# Shaping a nanobody interface on a LuxR-related regulator

The surface covered by this nanobody is made of two helical segments and their adjoining loops, where nonpolar side chains lie among histidines, arginines and exposed backbone. It belongs to a LuxR C-terminal-related transcriptional regulator from Micromonospora, and the sequence used may represent only one domain.

Target sequence: MSTQLASVAADTTPAATRPPAFHRLTRDQIRLLHMLADGLTHDQMATRVGCHTTTARARLHRAYQHLGASNGPHAVAILARSGLLPGTGKAARL

Starting nanobody: DVQLQESGGGLVQAGGSLRLSCAASGSISSIYIIGWWRQAPGKEREFVARIFDNTDIALADSVKGRFTISIDSAENTLALQMNRLKPEDTAVYYCFALLDRMYWGQGTQVTVSS

Predicted starting complex, target first:
């Protein structure tokens, strides 16, 4: 008799092209990042989405991690360069 | 769930034109952001063009005036018309869509010879 040993001997991840760092962002996370870019505070974001401020802050932190961003301004800059912010015409609807 | 399939890639001489298409399974009308990214050999993926909410179009500076992005709602497809192609436009072009989350196609190769 013998014990069957299971092992992973080869990398199963191919050398295929990987998507951009923001590929894990959800629509809800993008929405919060847009509110941040519009100058809303965490309290204002929480009110708009119907959650506690600590929840809004935590969701933003996860969005930063998906973007590889160090902070809110960095996250907004990454979004702008990635084409994930609305154009200035839409932002000027005041 | 949305499946995205690119087509229309190929080999073209510099100065030429090419039209890429992205077929979507599921409702294109519910797409918040849809667009194109590309990745040249040995480089990071870069933004090419996208449409927000069917009305807000943005293109990367490097392709403005040469590329046009559009949606055909009846065919449920996204198109990228590429004119005056340059060797530096050589890349794999990826369709992407944001609904509840990000969806990506497998890519189509565009090669521009000098």
């Amino acid at each position: 008799m013998s014990t069957q040993l299971a092992s992973v001997a080869a990398d199963t991840t191919p050398a295929a092209t990987r998507p951009p760092a923001f590929h894990r962002l959800t629509r809800d996370q993008i929405r919060l990042l847009h509110m941040l870019a519009d100058g809303l505070t965490h309290d204002q974001m929480a009110t708009r989405v119907g959650c506690h401020t600590t929840t809004a802050r935590a969701r933003l932190h996860r969005a930063y991690q998906h973007l590889g961003a160090s902070n809110g301004p960095h996250a907004v800059a990454i979004l702008a360069r990635s084409g994930l912010l609305p154009g200035t015409g839409k932002a000027a609807r005041l | 769930d949305v499946q995205l399939q690119e087509s229309g890639g190929g080999l073209v001489q510099a100065g030429g034109s090419l039209r890429l298409s992205c077929a979507a399974s599921g409702s294109i009308s519910s797409i918040y952001i849809i667009g194109w990214w590309r990745q040249a050999p040995g480089k990071e993926r870069e933004f090419v063009a996208r449409i927000f909410d069917n009305t807000d179009i943005a293109l990367a500076d490097s392709v403005k005036g040469r590329f046009t992005i559009s949606i055909d709602s009846a065919e449920n497809t996204l198109a990228l018309q590429m004119n005056r192609l340059k060797p530096e436009d050589t890349a794999v072009y990826y369709c992407f869509a944001l609904l509840d989350r990000m969806y990506w196609g497998q890519g189509t190769q565009v090669t521009v010879s000098s």

All structures and binding effects described here are computed rather than measured, and may be mistaken.

At the outset, the binder's framework residues Trp37, Arg45 and Trp104 gather around target Pro20. Its first and third complementarity-determining regions (CDR1 and CDR3) meet the helix bearing target Arg27, Ile30 and His34, while CDR2 follows the target loop that begins at Gly83. Each variant is built on, and compared with, the incumbent, meaning the best design so far.

## 1. p.Phe96Glu

Predicted affinity is essentially unchanged by p.Phe96Glu in CDR3, and the starting design remains the incumbent. The phenylalanine only grazes target Leu84, whereas the glutamate hydrogen-bonds to target His23. The binder shifts, gaining some contacts but losing others, including that of its Ile33 with target Leu84. These changes may cancel out.

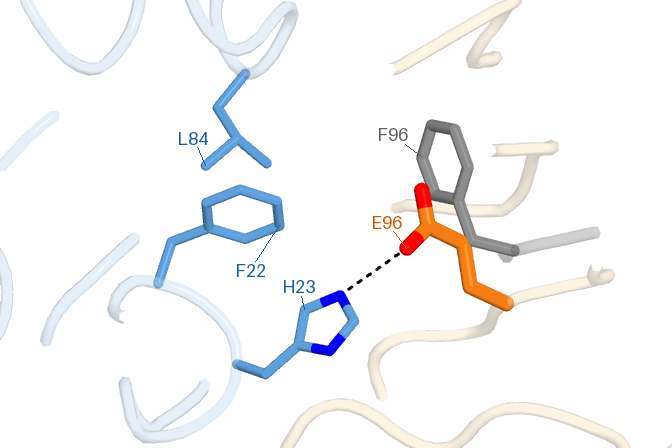
The p.Phe96Glu site, with the old side chain in gray, the new one in orange, and target Phe22, His23 and Leu84 in blue. Here and below, any dashes link polar atoms that lie close in one sampled model; only those that persist from model to model count as bonds in the text.

## 2. p.Ile33Lys

With p.Ile33Lys in CDR1, predicted affinity is much lower. The isoleucine rests against target Leu84, but the lysine variant cannot be placed reliably on the target. A plausible cause is the cost of burying a charge at a nonpolar contact.

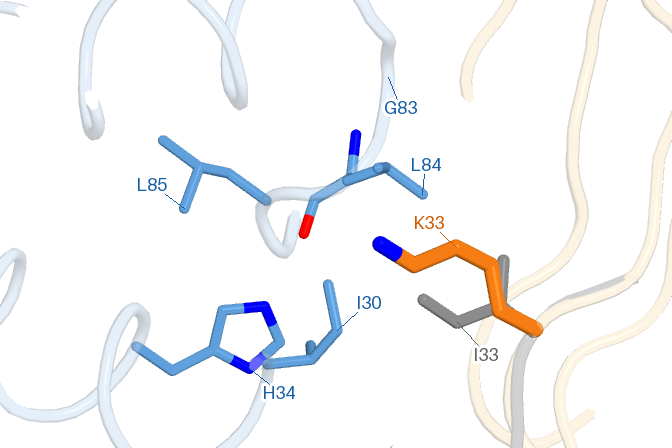
The p.Ile33Lys variant laid onto the incumbent's pose, with target Ile30, His34 and Leu84.

## 3. p.Phe52Met

The CDR2 mutation p.Phe52Met gives higher predicted affinity and is carried forward. Methionine keeps the ring's contacts with target His34, Leu85 and Pro86 and also reaches Leu84. Its flexible, nonpolar chain seems to fit this patch more closely, although the accompanying shift separates binder Asp56 from target Lys90.

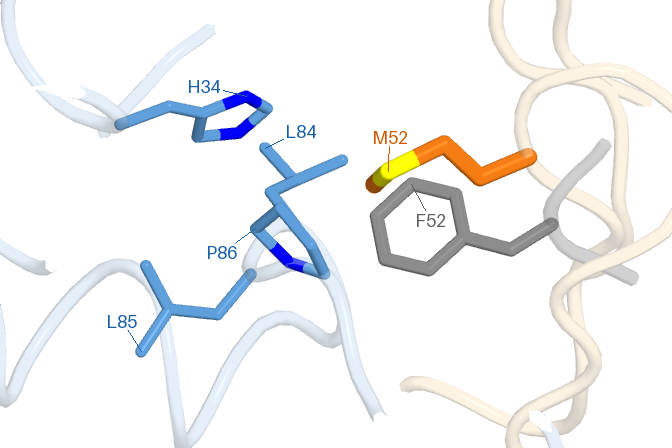
The p.Phe52Met site with target His34, Leu84, Leu85 and Pro86.

## 4. p.Leu99Ile

Predicted affinity holds steady with p.Leu99Ile, which is not retained. Either isomer only brushes target Arg27. Nearby, binder Leu98 gains contact with that arginine, while binder Tyr32 loses its hydrogen bond to target His34.

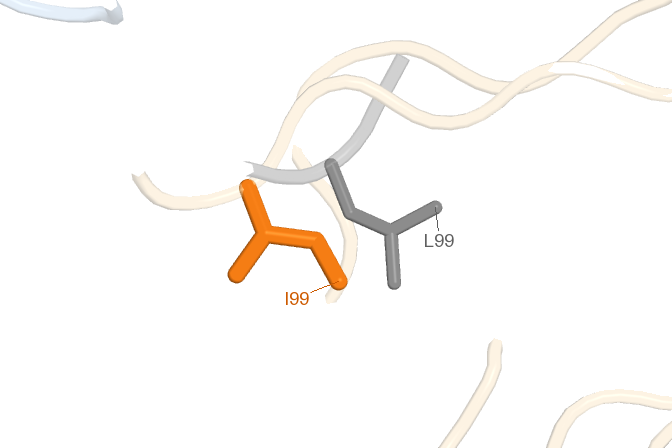
The p.Leu99Ile site, with no target residue near enough to draw.

## 5. p.Ile57Phe

The mutation p.Ile57Phe leaves predicted affinity about level, so the incumbent stands. Isoleucine has no persistent partner here, and the larger ring merely skims target Gly89, probably burying little surface. The binder moves, and its Met52 loses contact with target Leu85.

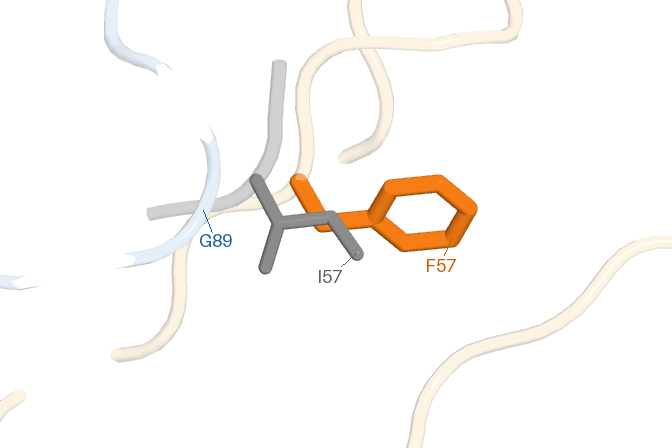
The p.Ile57Phe site with target Gly89.

## 6. p.Asn54Gly

Removing a side chain through p.Asn54Gly makes no appreciable difference to predicted affinity, and asparagine stays. Neither residue engages the target consistently, which may explain the tolerance.

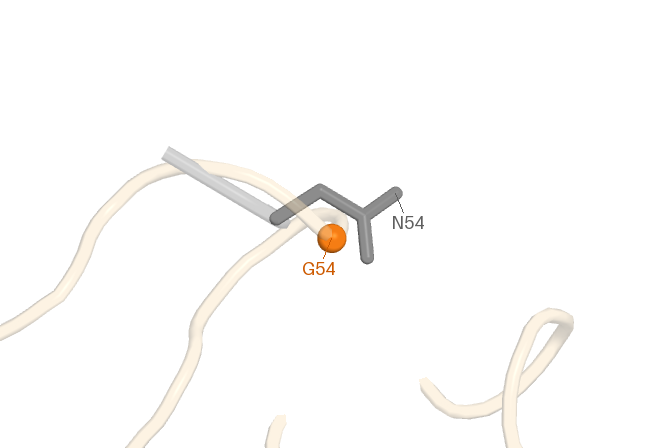
The p.Asn54Gly site, with no target residue in drawing range.

## 7. p.Tyr32Arg, p.Leu98Ile and p.Leu99Tyr

Together, p.Tyr32Arg, p.Leu98Ile and p.Leu99Tyr give far lower predicted affinity. In the incumbent, Tyr32 lies against target Arg27 and His34 and hydrogen-bonds to the latter. Binder Leu98 meets target Ile30, and binder Leu99 is marginal. No dependable complex emerges for the variant. The new arginine might repel target Arg27, but the mutations' effects cannot be separated.

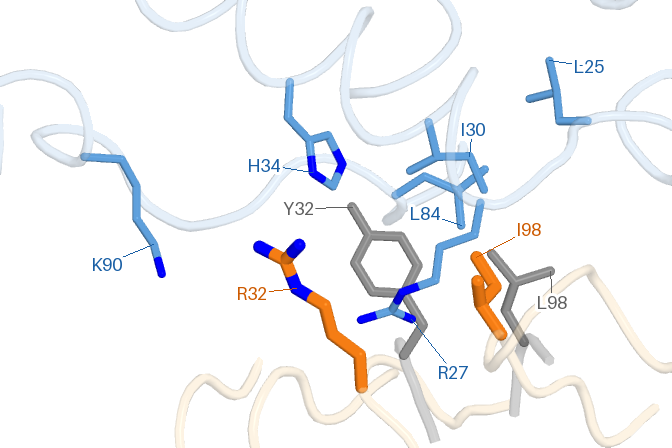
The p.Tyr32Arg and p.Leu98Ile sites with target Arg27, Ile30 and His34.

## 8. p.Ile57Lys

For p.Ile57Lys, predicted affinity is similar and the incumbent is kept. Although the pose changes, lysine, like isoleucine, finds no lasting target contact. Its charge can presumably remain in water.

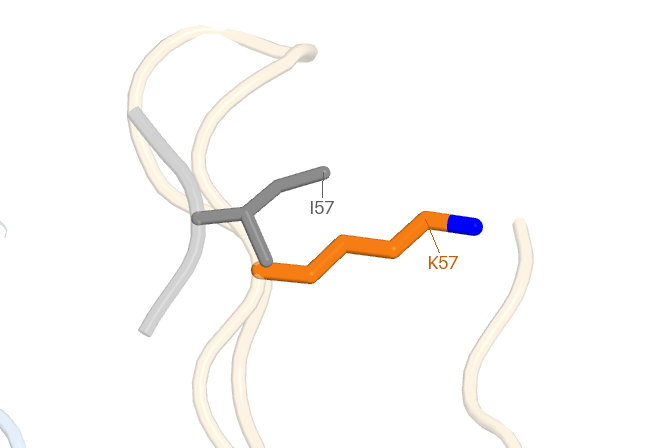
The p.Ile57Lys site, with no target residue close enough to show.

## 9. p.Ala58Leu

Predicted affinity scarcely moves with p.Ala58Leu, which is set aside. Alanine makes no regular contact, and leucine just reaches target Gly83. Any benefit may be offset as the binder shifts and its Met52 leaves target His34.

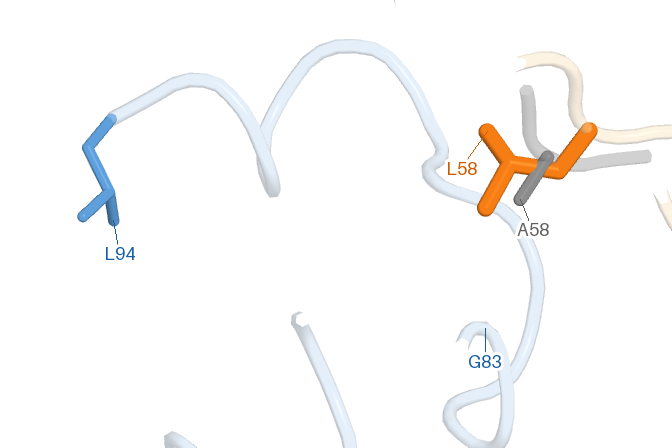
The p.Ala58Leu site with target Gly83 and Leu94.

## 10. p.Thr55Glu, p.Ile57Phe and p.Leu99Ile

Combining p.Thr55Glu, p.Ile57Phe and p.Leu99Ile yields higher predicted affinity, and all three enter the incumbent. Their own contacts do not explain this: positions 55 and 57 lack stable partners before and after, and position 99 still grazes target Arg27.

In the altered pose, binder Tyr94 hydrogen-bonds to the backbone of target Ala16 and binder Leu98 meets target Arg27, while the bond from binder Tyr32 to target His34 disappears. The mutations at 57 and 99 are each neutral alone, but Glu55 is not tested separately, so either it or the combination could be responsible.

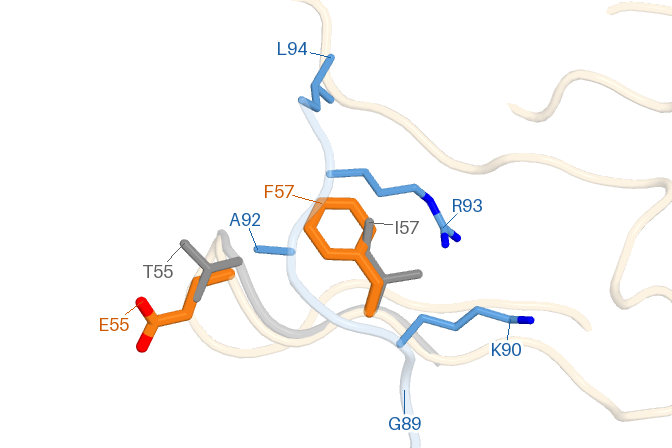
The p.Ile57Phe and p.Thr55Glu sites, with the old binder laid onto the new pose, beside target Gly89, Lys90 and Arg93.

## 11. p.Asp100Pro

Predicted affinity is lower with p.Asp100Pro. The main-chain hydrogen bond to target Arg27 survives, but the binder repositions: its Trp37 and Arg45 leave target Pro20, and its Tyr94 loses the bond to target Ala16. Proline may constrain CDR3 unfavorably, and removing a negative charge near the target arginine could also contribute.

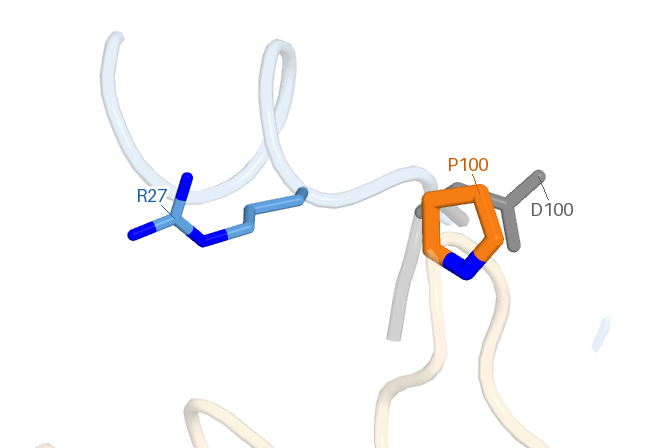
The p.Asp100Pro site with target Arg27.

## 12. p.Arg50Val

The p.Arg50Val variant has much lower predicted affinity. Arginine hydrogen-bonds to the backbone of target Gly83 and Leu85, whereas valine offers only nonpolar contact with target Gly83 and Pro86. Binder Met52 and Asp56 also lose interactions with this loop, suggesting that the arginine holds CDR2 against it.

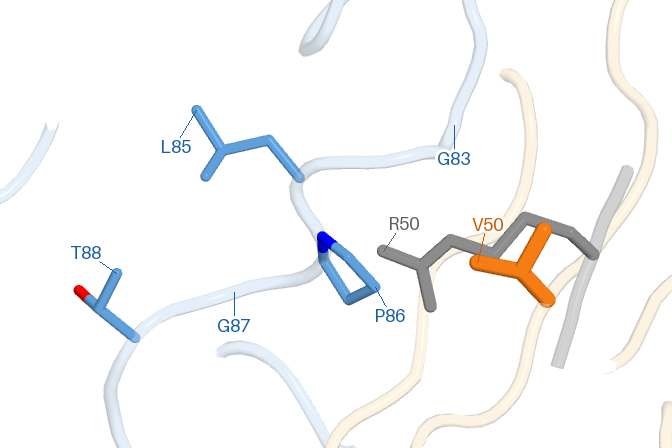
The p.Arg50Val site with target Gly83, Leu85, Pro86 and Gly87.

## 13. p.Phe57Asn, p.Leu59Ile and p.Ile99Ser

Sharply lower predicted affinity follows from p.Phe57Asn, p.Leu59Ile and p.Ile99Ser. Of the original residues, only Ile99 has even a glancing contact, with target Arg27, and the variant has no trustworthy placement. The contacts therefore leave the loss unexplained, though altered loop conformations are possible.

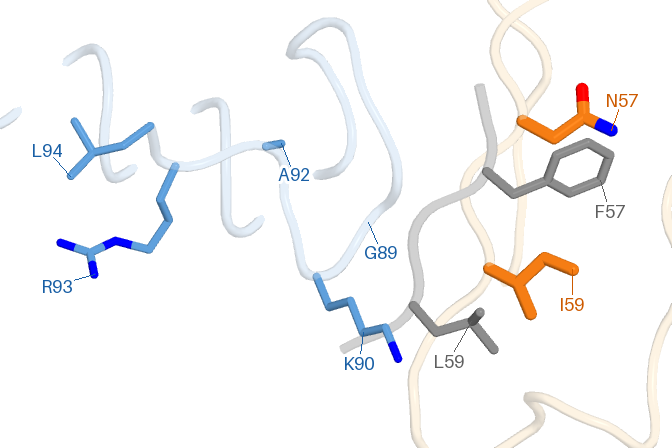
The p.Phe57Asn and p.Leu59Ile sites with target Gly89, Lys90 and Arg93.

## 14. p.Met52Tyr

With p.Met52Tyr, predicted affinity is lower, so methionine stays. Tyrosine keeps contact with target His34 and Pro86 and adds a hydrogen bond to the histidine, but gives up target Leu84 and Leu85. Some framework contacts with target Pro20 and Ala16 also go. As with phenylalanine, a rigid ring appears less suited to this patch than a flexible chain.

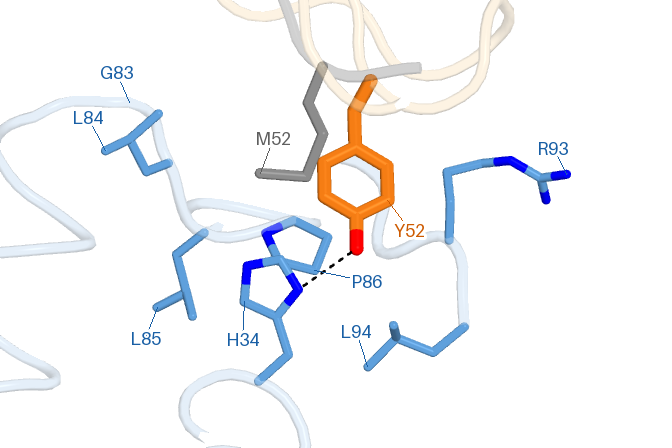
The p.Met52Tyr site with target His34, Leu84, Leu85 and Pro86.

## 15. p.Leu98Gln

Introducing p.Leu98Gln results in lower predicted affinity. Leucine lies against both Arg27 and Ile30 of the target, while glutamine retains only Ile30. In the shifted complex, binder Trp104 gains a hydrogen bond to target His23, but binder Tyr94 leaves target Ala16. A polar amide is probably a poorer match for the hydrocarbon portions of this helix surface.

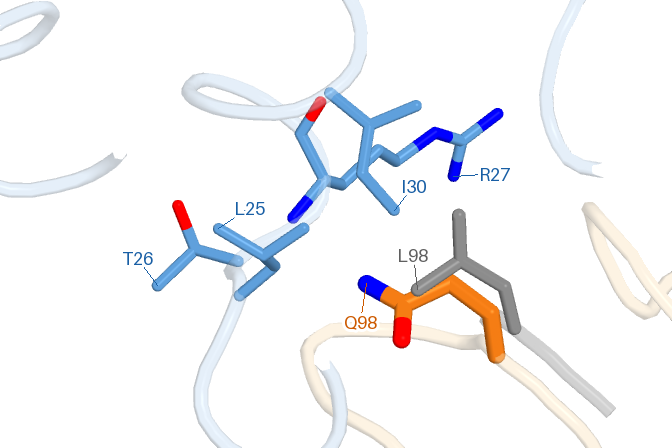
The p.Leu98Gln site with target Leu25, Thr26, Arg27 and Ile30.

## 16. p.Arg50His

Predicted affinity is far lower for p.Arg50His. The variant's binding geometry is uncertain, so its contacts cannot be assigned. Histidine can form hydrogen bonds, but it is shorter than arginine and mostly uncharged, and probably cannot reproduce the bridge between the backbones of target Gly83 and Leu85.

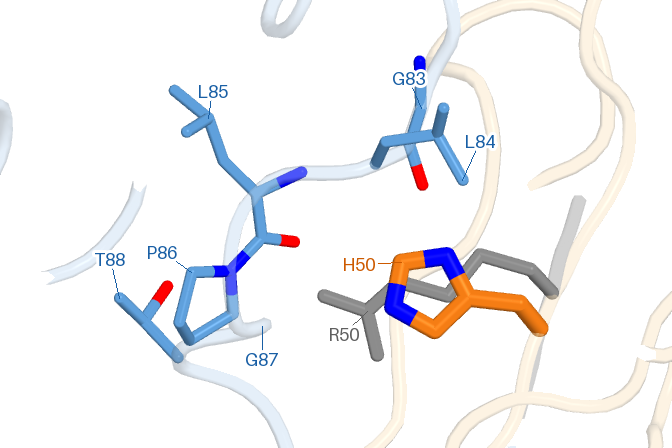
The p.Arg50His site with the target loop from Gly83 to Thr88.

## 17. p.Phe96Met

The mutation p.Phe96Met brings much higher predicted affinity and joins the incumbent. Like phenylalanine, methionine makes only slight contact with target Leu84, so the gain appears indirect. Binder Trp37 now meets that leucine and hydrogen-bonds to the backbone of target Ser82, and binder Tyr32 recovers its bond to target His34. Some packing against target Pro20 and Ala16 is lost.

A pliable nonpolar residue may let its neighbors settle more favorably. Glutamate gives no such gain in the starting design, which suggests that removing the ring is not enough.

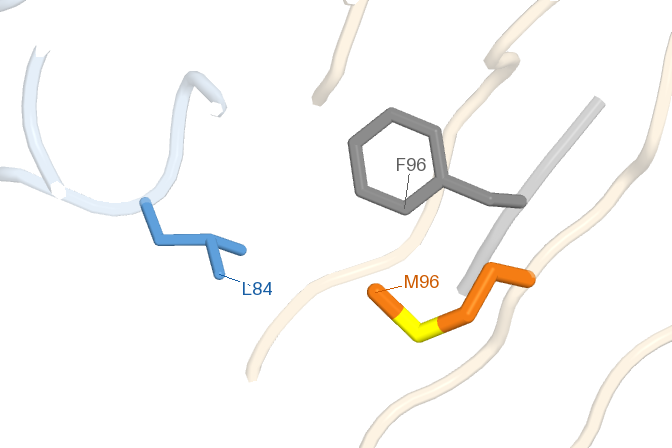
The p.Phe96Met site with target Leu84.

## 18. p.Arg50Ser, p.Phe57Val and p.Leu59Pro

The variant carrying p.Arg50Ser, p.Phe57Val and p.Leu59Pro shows much lower predicted affinity. Serine replaces the arginine's hydrogen bonds with a faint contact at target Gly83, and binder Asp56 loses its bond to target Gly87. Position 57 stays peripheral, and position 59 has no consistent partner. Losing Arg50 is a likely cause, given the single mutations there, though the other two may contribute.

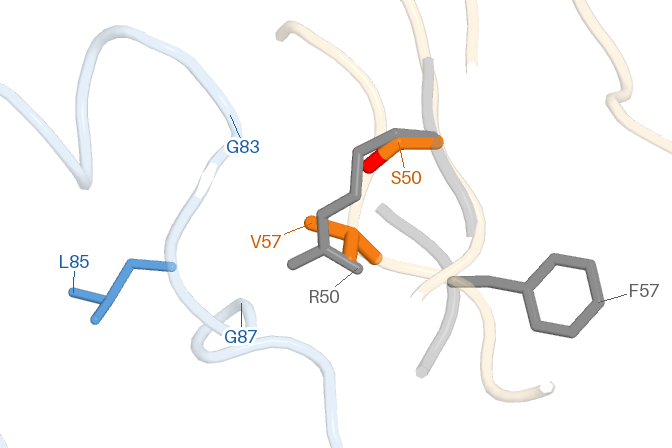
The p.Arg50Ser and p.Phe57Val sites, with the old binder laid onto the new pose, beside target Gly83, Leu85 and Gly87.

## What the target wants from a binder

The best design is variant 17, whose predicted affinity is much higher than that of the starting nanobody and whose interface is modelled with confidence. It carries p.Phe52Met, p.Thr55Glu, p.Ile57Phe, p.Phe96Met and p.Leu99Ile.

Final nanobody: DVQLQESGGGLVQAGGSLRLSCAASGSISSIYIIGWWRQAPGKEREFVARIMDNEDFALADSVKGRFTISIDSAENTLALQMNRLKPEDTAVYYCMALIDRMYWGQGTQVTVSS

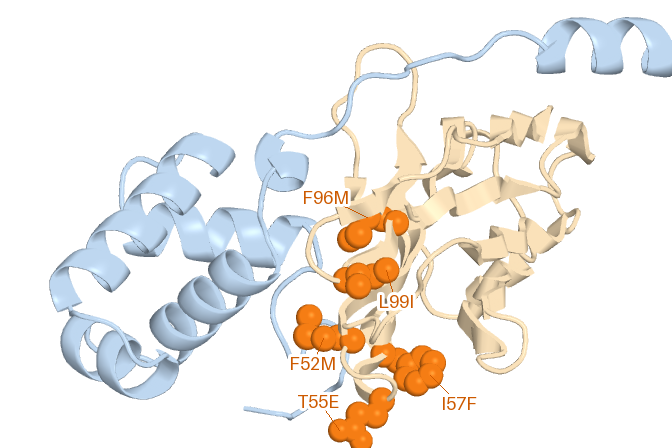
The final complex, with the target in pale blue, the binder in pale orange and the mutated side chains as orange spheres.

Along the target loop from Gly83 to Gly87, the predictions favor backbone hydrogen bonds from binder Arg50, accompanied by Asp56. Around target Leu84 they favor nonpolar binder side chains: isoleucine at 33 and flexible methionines at 52 and 96. On the target helix, binder Leu98 suits Arg27 and Ile30. Binder Tyr32 and the framework residues Trp37, Phe47 and Trp104 supply further aromatic contacts, although none is tested individually.

The predictions argue against shortening binder Arg50, placing lysine at 33, an aromatic ring at 52, a polar amide at 98 or proline at 100. Binder positions 54, 57, 58 and 99 tolerate the single mutations tried, but combined changes at the periphery can move predicted affinity either way. Trading nonpolar packing for a new hydrogen bond is best avoided, since that exchange is disfavored with both Tyr52 and Gln98 in the binder.